# Fitting a nanobody to an HTH cro/C1-type domain

A site made of helices and loops poses a mixed chemical problem. Its nonpolar side chains favor burial, while its charges and exposed backbone groups need new partners when a binder displaces their water. Here the site belongs to an HTH cro/C1-type domain-containing protein, and the binder is a 122-residue nanobody. All structures and binding effects below are computed predictions, not laboratory measurements.

Target sequence: MKNLRLKSARAAMDMSQQQLADAVGVSRQTINAIEKGDYNPTIKLCVAICRTLGKTLDELFWDA

Starting nanobody: QVQLVESGGALVQPGGSLRLSCAASGFTVSDATMRWYRQAPGKEREWVATIMKKVTKLAYEDSVKGRFTISRDDARNTVYLQMNSLKPEDTAVYYCAKVPVGGLGIEEDLSWGQGTQVTVSS

Structure prediction before any mutation:
Amino acid sequence: MKNLRLKSARAAMDMSQQQLADAVGVSRQTINAIEKGDYNPTIKLCVAICRTLGKTLDELFWDA
Amino acid sequence: QVQLVESGGALVQPGGSLRLSCAASGFTVSDATMRWYRQAPGKEREWVATIMKKVTKLAYEDSVKGRFTISRDDARNTVYLQMNSLKPEDTAVYYCAKVPVGGLGIEEDLSWGQGTQVTVSS
């Protein structure tokens, strides 16, 4: 299942997948895989993504 | 041989200000995402602020928002944390960290400095 909430939040911040990847310390391919639903990120990575985007875990990852 | 050296920690009274410095070597700070963390006695290290690659975005932990400012000086290859309106709960060792390229997105991947002590007490 694609993570459309993450994609929308990233786009609302005017951030590319590469920019988000750089901010959290992963590859762009990792961000893409999370958004496509091909990879379940660790809780620590989810927290780093949330801090970067100003969102909560519930807002980005609850309905996974 | 990434090295990060924090300085500027001191004893200050509540309401005071400090500027912390993080001098970097082995890489160019403008090409990396840099973060400040802090660790109070008996507590886990916690995130404080982020300055993203190329100064496009900044982020702050809620309790420091409006009081702390992260910045960098590319000519000096140094990241700063300006801390205003300091409170006793800001007492901690403050650490500068470099976010790696292509890691696992965990704090264990970061390159860390040795820390600088900030103490806020009357």
């Amino acid at each position: 299942m694609k993570n459309l909430r993450l994609k929308s939040a990233r786009a609302a911040m005017d951030m590319s997948q590469q920019q988000l990847a750089d901010a959290v310390g992963v590859s762009r391919q990792t961000i893409n895989a999370i958004e496509k639903g091909d990879y379940n990120p660790t809780i620590k990575l989810c927290v780093a993504i949330c801090r970067t985007l100003g969102k909560t875990l519930d807002e980005l990852f609850w309905d996974a | 041989q990434v090295q990060l050296v924090e300085s500027g920690g001191a004893l200050v009274q509540p309401g005071g200000s400090l500027r912390l410095s993080c001098a970097a070597s082995g890489f160019t700070v403008s090409d990396a995402t840099m973060r400040w963390y802090r660790q109070a006695p008996g507590k886990e290290r916690e995130w404080v602020a982020t300055i993203m690659k190329k100064v496009t975005k900044l982020a702050y932990e809620d309790s420091v928002k409006g009081r702390f400012t992260i910045s960098r000086d590319d000519a000096r290859n140094t990241v700063y944390l300006q801390m205003n309106s300091l409170k006793p709960e800001d007492t901690a060792v403050y650490y500068c960290a470099k976010v790696p390229v292509g890691g696992l997105g965990i704090e264990e991947d970061l390159s860390w400095g040795q820390g600088t002590q900030v103490t806020v007490s009357s």

Numbering is sequential along each chain and follows no antibody scheme. CDR1, CDR2 and CDR3 are the nanobody's binding loops. Each candidate makes one change to the running best and is compared with it.

## M52I

Binder Met52, in CDR2, rests against target Met15, Ala23 and Thr52. What happens with isoleucine there?

The change is predicted to weaken binding, so the starting design remains the running best. Ile52 keeps the contacts with target Met15 and Ala23 but loses Thr52, perhaps because its branched side chain has less reach.

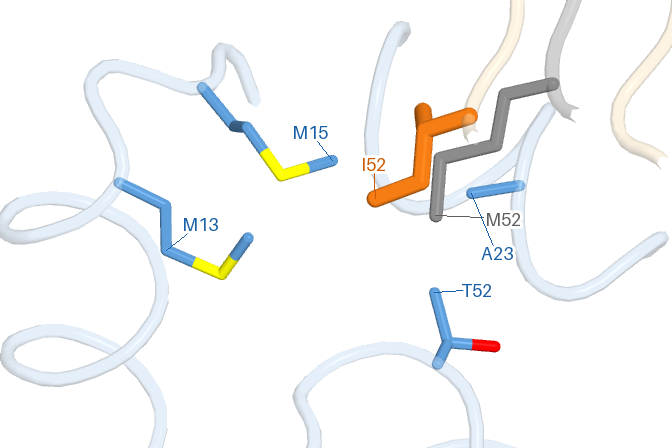
M52I beside target Met13, Met15, Ala23 and Thr52, with the old side chain gray, the new one orange and target residues blue. These views use one predicted model apiece and draw its polar contacts as dashes; only those that persist from model to model count as bonds in the text.

## R35V

In CDR1, Arg35 hydrogen-bonds to the backbone of target Ala23. Can valine take its place?

This candidate is expected to be a much weaker binder and is set aside. No reliable bound arrangement emerges. Valine is short and has no side-chain donor, so loss of the hydrogen bond is a likely cause.

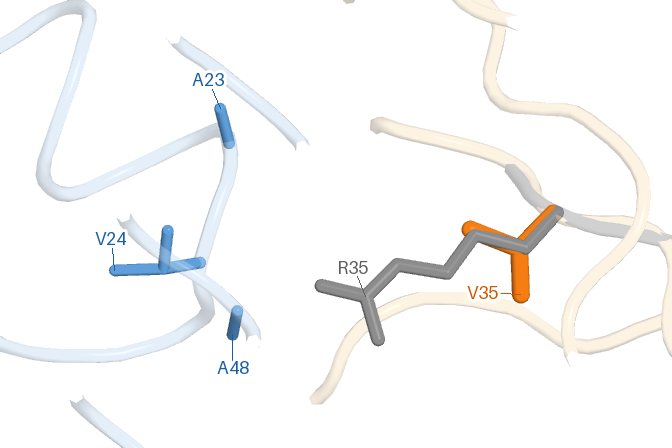
R35V overlaid on the earlier pose, with target Ala23, Val24 and Ala48.

## V55T

Val55 in CDR2 has no lasting contact with the target. What does the similarly shaped threonine do?

V55T is predicted to strengthen binding and joins the running best. Thr55 makes no steady contact either, so the contacts do not explain the gain. A hydroxyl may simply suit a water-exposed position better than a methyl group.

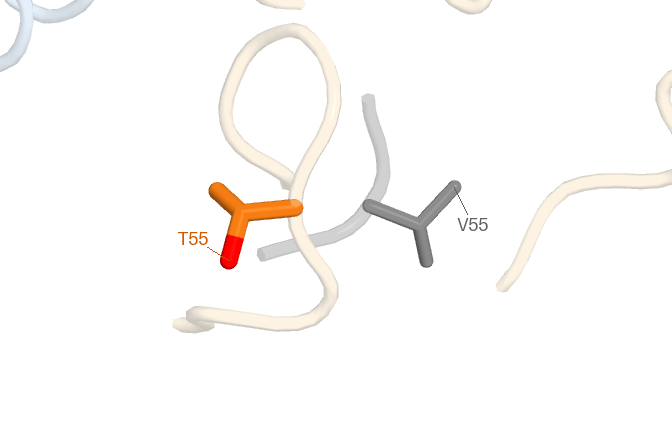
V55T, with no target residue near enough to be drawn.

## K57V

Lys57 in CDR2 hydrogen-bonds to the backbone of target Met13 and lies against target Met15. How does valine compare?

A much weaker binder is expected, and lysine stays. The variant cannot be placed on the target with confidence. Lysine offers a long hydrocarbon stem and a donor at its tip, and valine probably replaces neither.

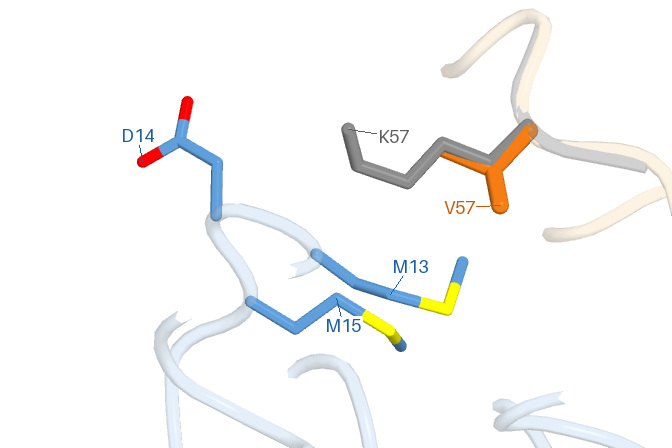
K57V overlaid on the earlier pose, with target Met13, Asp14 and Met15.

## G105W

Gly105 in CDR3 grazes target Val24, Gly25, Val26, Lys44, Leu45 and Ala48. What if it becomes tryptophan?

The change is predicted to weaken binding greatly and is dropped. No dependable complex results. The large ring may not fit, or the loop may need backbone angles that only glycine adopts easily.

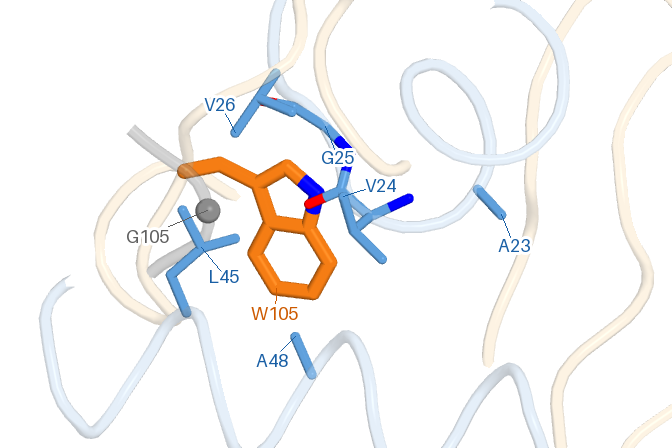
G105W overlaid on the earlier pose, with target Ala23, Val24, Gly25, Val26, Leu45 and Ala48.

## A59H

How does histidine fare in place of CDR2's Ala59, which lightly brushes target Arg51 and Thr52?

It is expected to give a far weaker binder, so alanine remains. The binding geometry becomes uncertain, possibly because a polar ring crowds a space suited to a methyl group.

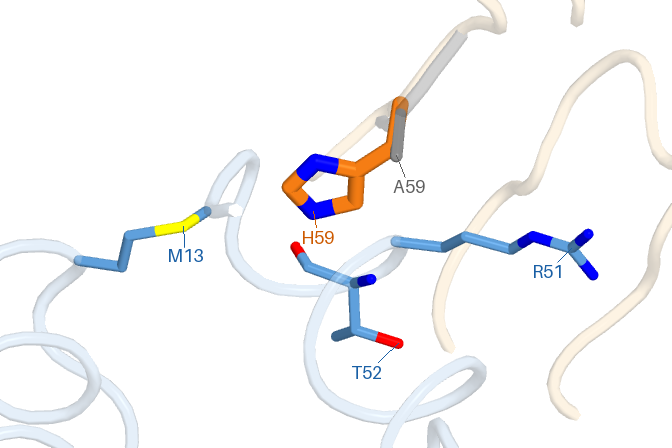
A59H overlaid on the earlier pose, with target Met13, Arg51 and Thr52.

## M52I with V55T in place

Binder Met52 still touches target Met15, Ala23 and Thr52. What does isoleucine do now that CDR2 carries Thr55?

Here it is predicted to strengthen binding, making M52I/V55T the running best. Ile52 keeps only the contact with target Ala23, while binder Ala59 settles against target Thr52. The loop may seat differently with Thr55 nearby. The opposite outcomes of M52I suggest that reach alone does not decide this position.

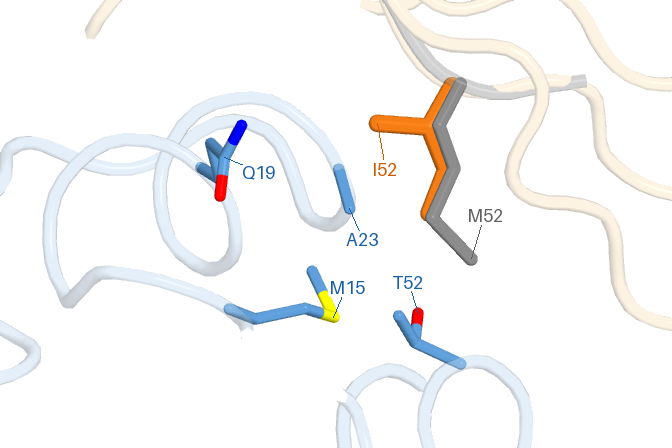
M52I beside target Met15, Gln19, Ala23 and Thr52.

## T33F

Thr33 in CDR1 hydrogen-bonds to the backbone of target Asp22 and sits against target Ala23. What follows from a switch to phenylalanine?

Binding is predicted to weaken sharply, and threonine is kept. The candidate has no trustworthy placement on the target. Phenylalanine removes the hydroxyl and adds bulk close to a target helix, and either could be responsible.

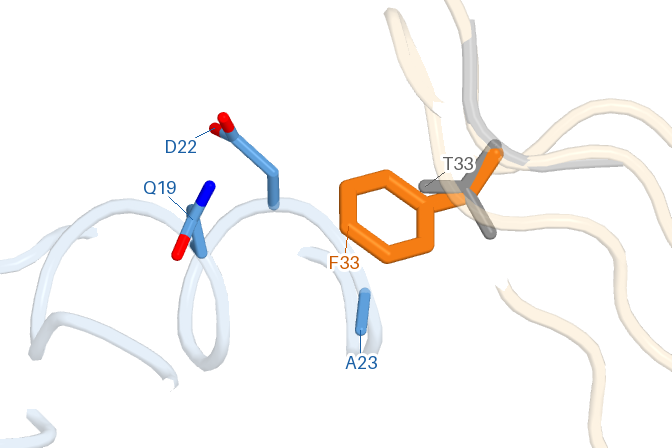
T33F overlaid on the earlier pose, with target Gln19, Asp22 and Ala23.

## P100S

Pro100 in CDR3 makes only glancing contact with target Gly25. What is the effect of serine?

This candidate is expected to be a stronger binder, and M52I/V55T/P100S becomes the running best. Ser100 still only skims Gly25, but the pose shifts. Binder Val101 now packs against target Gly25 and Val26, and binder Gly105 forms a backbone-to-backbone hydrogen bond with target Ser27.

In exchange, the binder gives up Gly103's backbone bond to target Gly25, Ile106's contact with target Lys44 and Glu107's salt bridge to target Arg51. Removing proline's ring probably frees CDR3 to lie more favorably along the target loop.

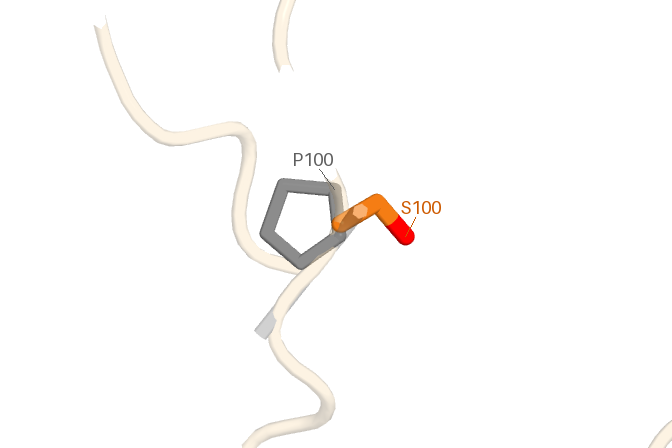
P100S, with no target residue near enough to be drawn.

## V101T

Binder Val101 now covers target Gly25 and Val26. What if threonine swaps one of its methyl groups for a hydroxyl?

The swap is predicted to weaken binding greatly and is not kept. Thr101 hardly meets Gly25. Binder Gly105 loses its hydrogen bonds to target Ser27 and Thr30, and binder Ile106 moves from target Tyr39 to Lys44. Contacts seen in the starting design also return: binder Gly103 bonds to target Gly25, and binder Glu108 pairs with target Lys44. Valine's nonpolar packing seems to hold the shifted loop in place.

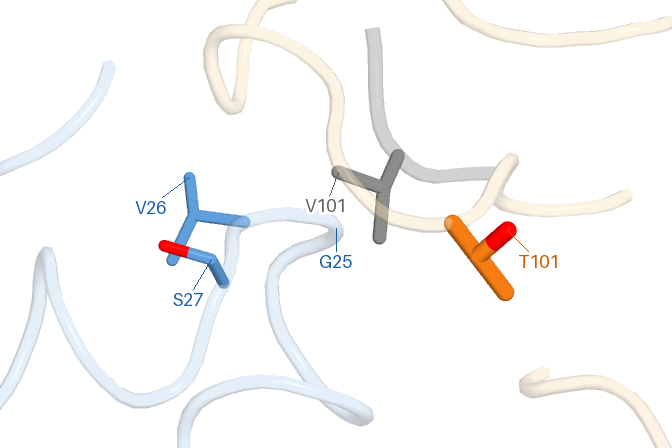
V101T beside target Gly25, Val26 and Ser27.

## V101N

Can asparagine stand in for binder Val101 against target Gly25 and Val26?

The expected result is a far weaker binder, so valine stays. Asn101 only grazes Gly25, and CDR3 trades the same contacts as it does with threonine. That differently shaped polar residues act alike suggests this spot needs a nonpolar surface.

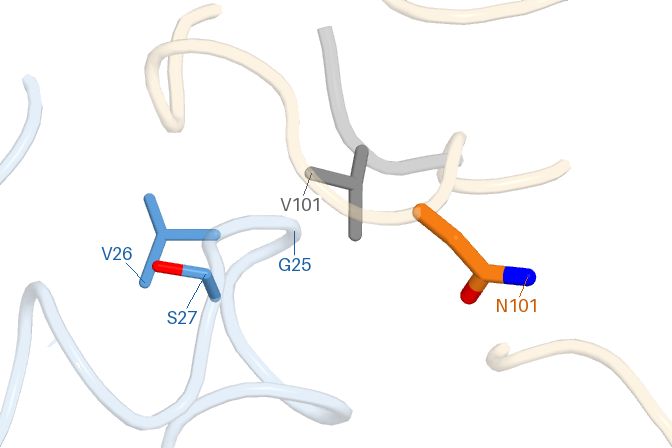
V101N beside target Gly25, Val26 and Ser27.

## G105F

In the running best, binder Gly105 uses its backbone to hydrogen-bond with target Ser27 and Thr30. What does phenylalanine do in this setting?

It is predicted to weaken binding severely, and glycine remains. No convincing complex is found. With the backbone so close to the target, there may be no room for a ring.

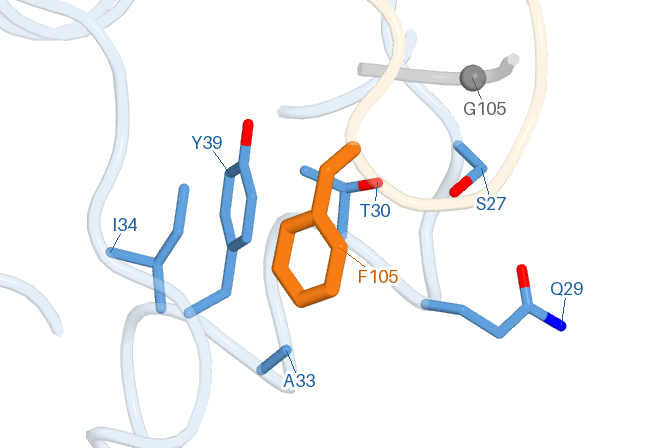
G105F overlaid on the earlier pose, with target Ser27, Gln29, Thr30, Ala33, Ile34 and Tyr39.

## G105Y

Tyrosine offers a ring with a hydroxyl. How does it serve in place of binder Gly105, the partner of target Ser27 and Thr30?

This candidate is expected to be a much weaker binder and is discarded. Its position on the target is unresolved. The hydroxyl apparently cannot make up for crowding or lost backbone freedom.

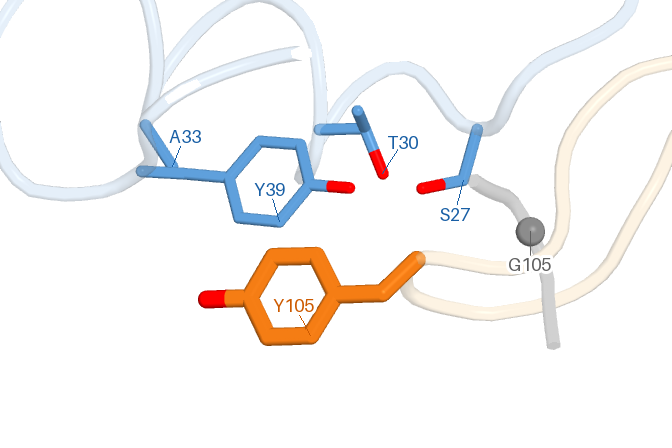
G105Y overlaid on the earlier pose, with target Ser27, Thr30, Ala33 and Tyr39.

## R35V with M52I/V55T/P100S in place

Binder Arg35 still bonds to the backbone of target Ala23. How does valine fare after the shift in pose?

Again the change is predicted to weaken binding greatly, and arginine is retained. No reliable pose emerges, which suggests that arginine's reach to the target backbone matters in both arrangements of CDR3.

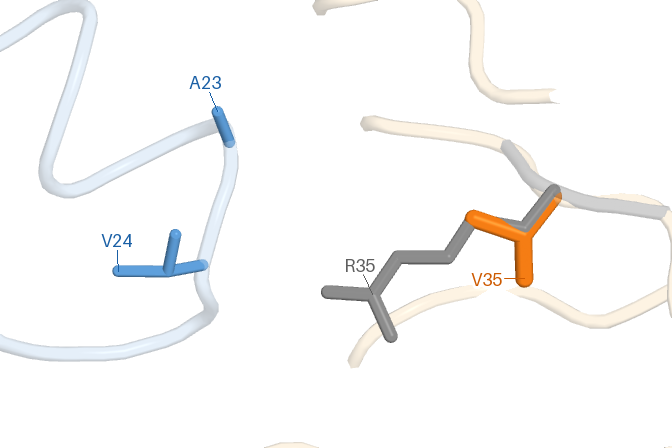
R35V overlaid on the earlier pose, with target Ala23 and Val24.

## G105L

What about leucine, which has no ring, where binder Gly105 bonds to target Ser27 and Thr30?

A far weaker binder is expected, leaving the running best unchanged. The complex cannot be modelled with confidence. Since leucine behaves like the aromatic residues, the likely trouble is bulk in general or the loss of glycine's flexibility.

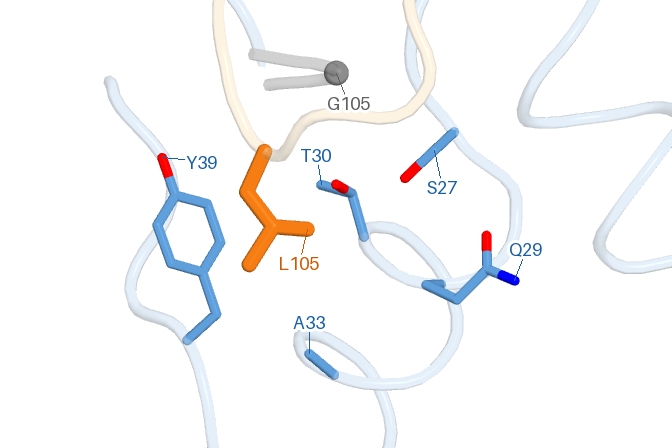
G105L overlaid on the earlier pose, with target Ser27, Gln29, Thr30, Ala33 and Tyr39.

## T33V

Binder Thr33 bonds to the backbone of target Asp22 and touches target Ala23. What happens when valine keeps the shape without the hydroxyl?

T33V is predicted to weaken binding by a wide margin and is left behind. Val33 packs against both residues, but the hydrogen bond is gone. Elsewhere, binder Lys53 gains a salt bridge with target Asp22, and binder Thr55 loses a contact it has by now acquired with target Gln19. Taken with T33F, this points to the hydroxyl as the feature that matters.

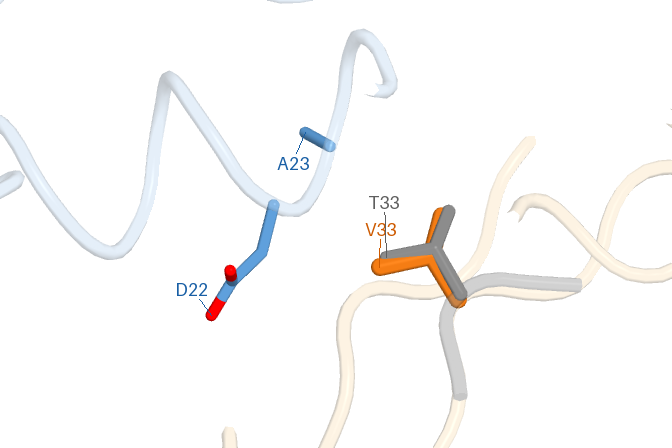
T33V beside target Asp22 and Ala23.

## E107Y

Glu107 in CDR3 has only marginal contact with target Gly25 and Val26. What does tyrosine bring?

The candidate is expected to be a much weaker binder, so glutamate stays. No clear binding geometry emerges, and glutamate's faint contacts do not explain so large an effect. The change in charge or size might disturb the loop.

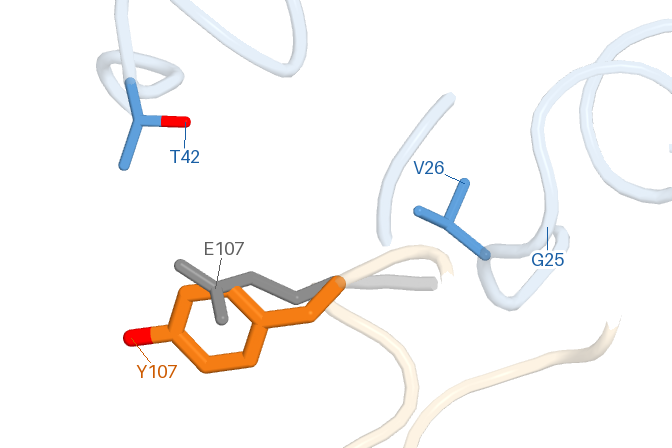
E107Y beside target Gly25, Val26 and Thr42.

## R35L

Leucine reaches farther than valine. Can it replace binder Arg35, which hydrogen-bonds to the backbone of target Ala23?

Leucine is predicted to weaken binding sharply and is not adopted. The variant has no dependable pose. Neither leucine nor valine supplies arginine's length, charge or donor groups, which plausibly accounts for their shared outcome.

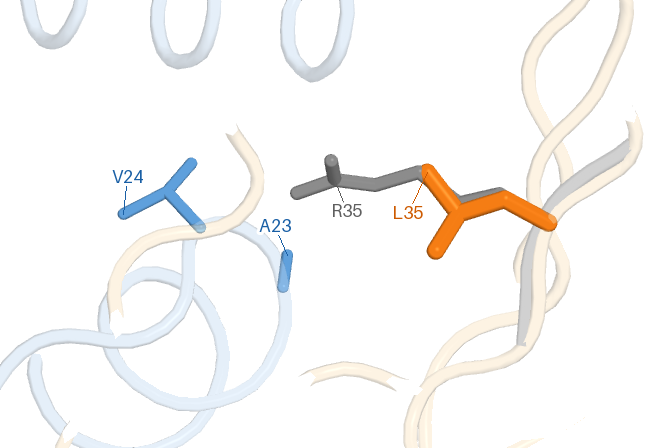
R35L overlaid on the earlier pose, with target Ala23 and Val24.

## K53H

Lys53 in CDR2 lies against target Asp22. How does histidine compare?

It is expected to make a far weaker binder, and lysine is kept. His53 preserves the packing and even adds a hydrogen bond to Asp22, while binder Thr55 loses touch with target Gln19. Histidine is mostly uncharged at neutral pH, so the new bond may not repay the lost attraction to aspartate or the disturbance to CDR2.

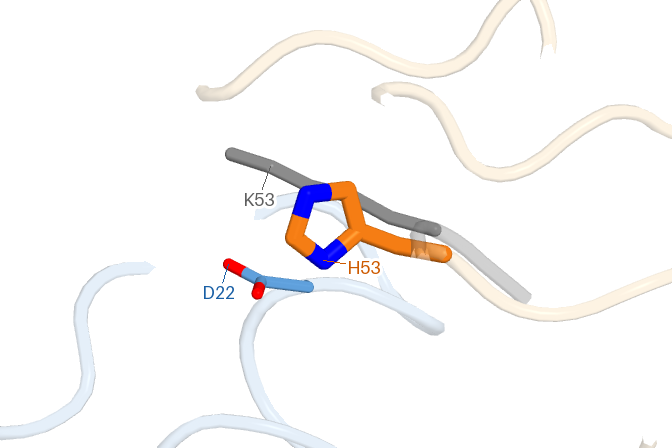
K53H beside target Asp22.

## M52I/V55T/P100S

The best design in the series carries M52I/V55T/P100S. It is expected to be a much stronger binder than the start, and its interface is modelled with confidence.

Final nanobody: QVQLVESGGALVQPGGSLRLSCAASGFTVSDATMRWYRQAPGKEREWVATIIKKTTKLAYEDSVKGRFTISRDDARNTVYLQMNSLKPEDTAVYYCAKVSVGGLGIEEDLSWGQGTQVTVSS

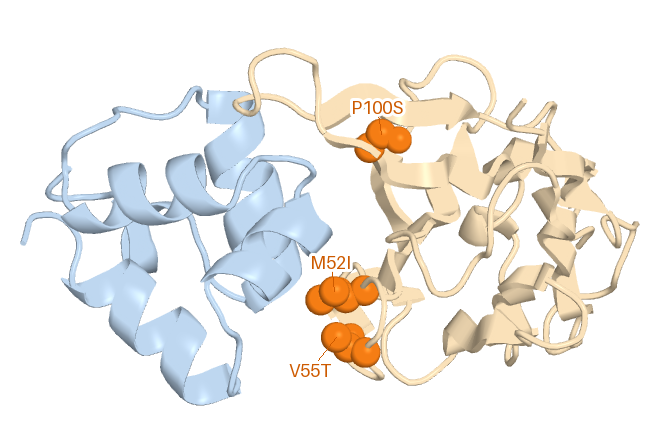
The whole final complex, with the target pale blue, the binder pale orange and side chains that differ from the start as orange spheres.

## What does this target want from a binder?

The predictions favor hydrogen bonds to the target's backbone. On the binder, these call for a small hydroxyl-bearing residue at Thr33 and long donors at Arg35 and Lys57, which reach target Asp22, Ala23 and Met13 respectively. Binder Lys53 is preferred to histidine beside target Asp22.

Around these positions, binder Ile52 packs against target Ala23, although it is favored over methionine only with binder Thr55 present. In the final model, Thr55 touches target Gln19, and framework Trp47, which is never varied, lies against target Arg51.

In CDR3, the predictions favor serine over proline at position 100, nonpolar Val101 against target Gly25 and Val26, and Gly105 with its backbone bonded to target Ser27 and Thr30. In this arrangement, binder Ile106 meets target Tyr39, and binder Glu108 pairs backbone to backbone with target Gly25.

The predictions argue against nonpolar replacements for the binder's donors at 33, 35 and 57, polar residues at 101, bulk at 59 and 105, and tyrosine at 107. A position that only brushes this target does not necessarily have room for a larger side chain.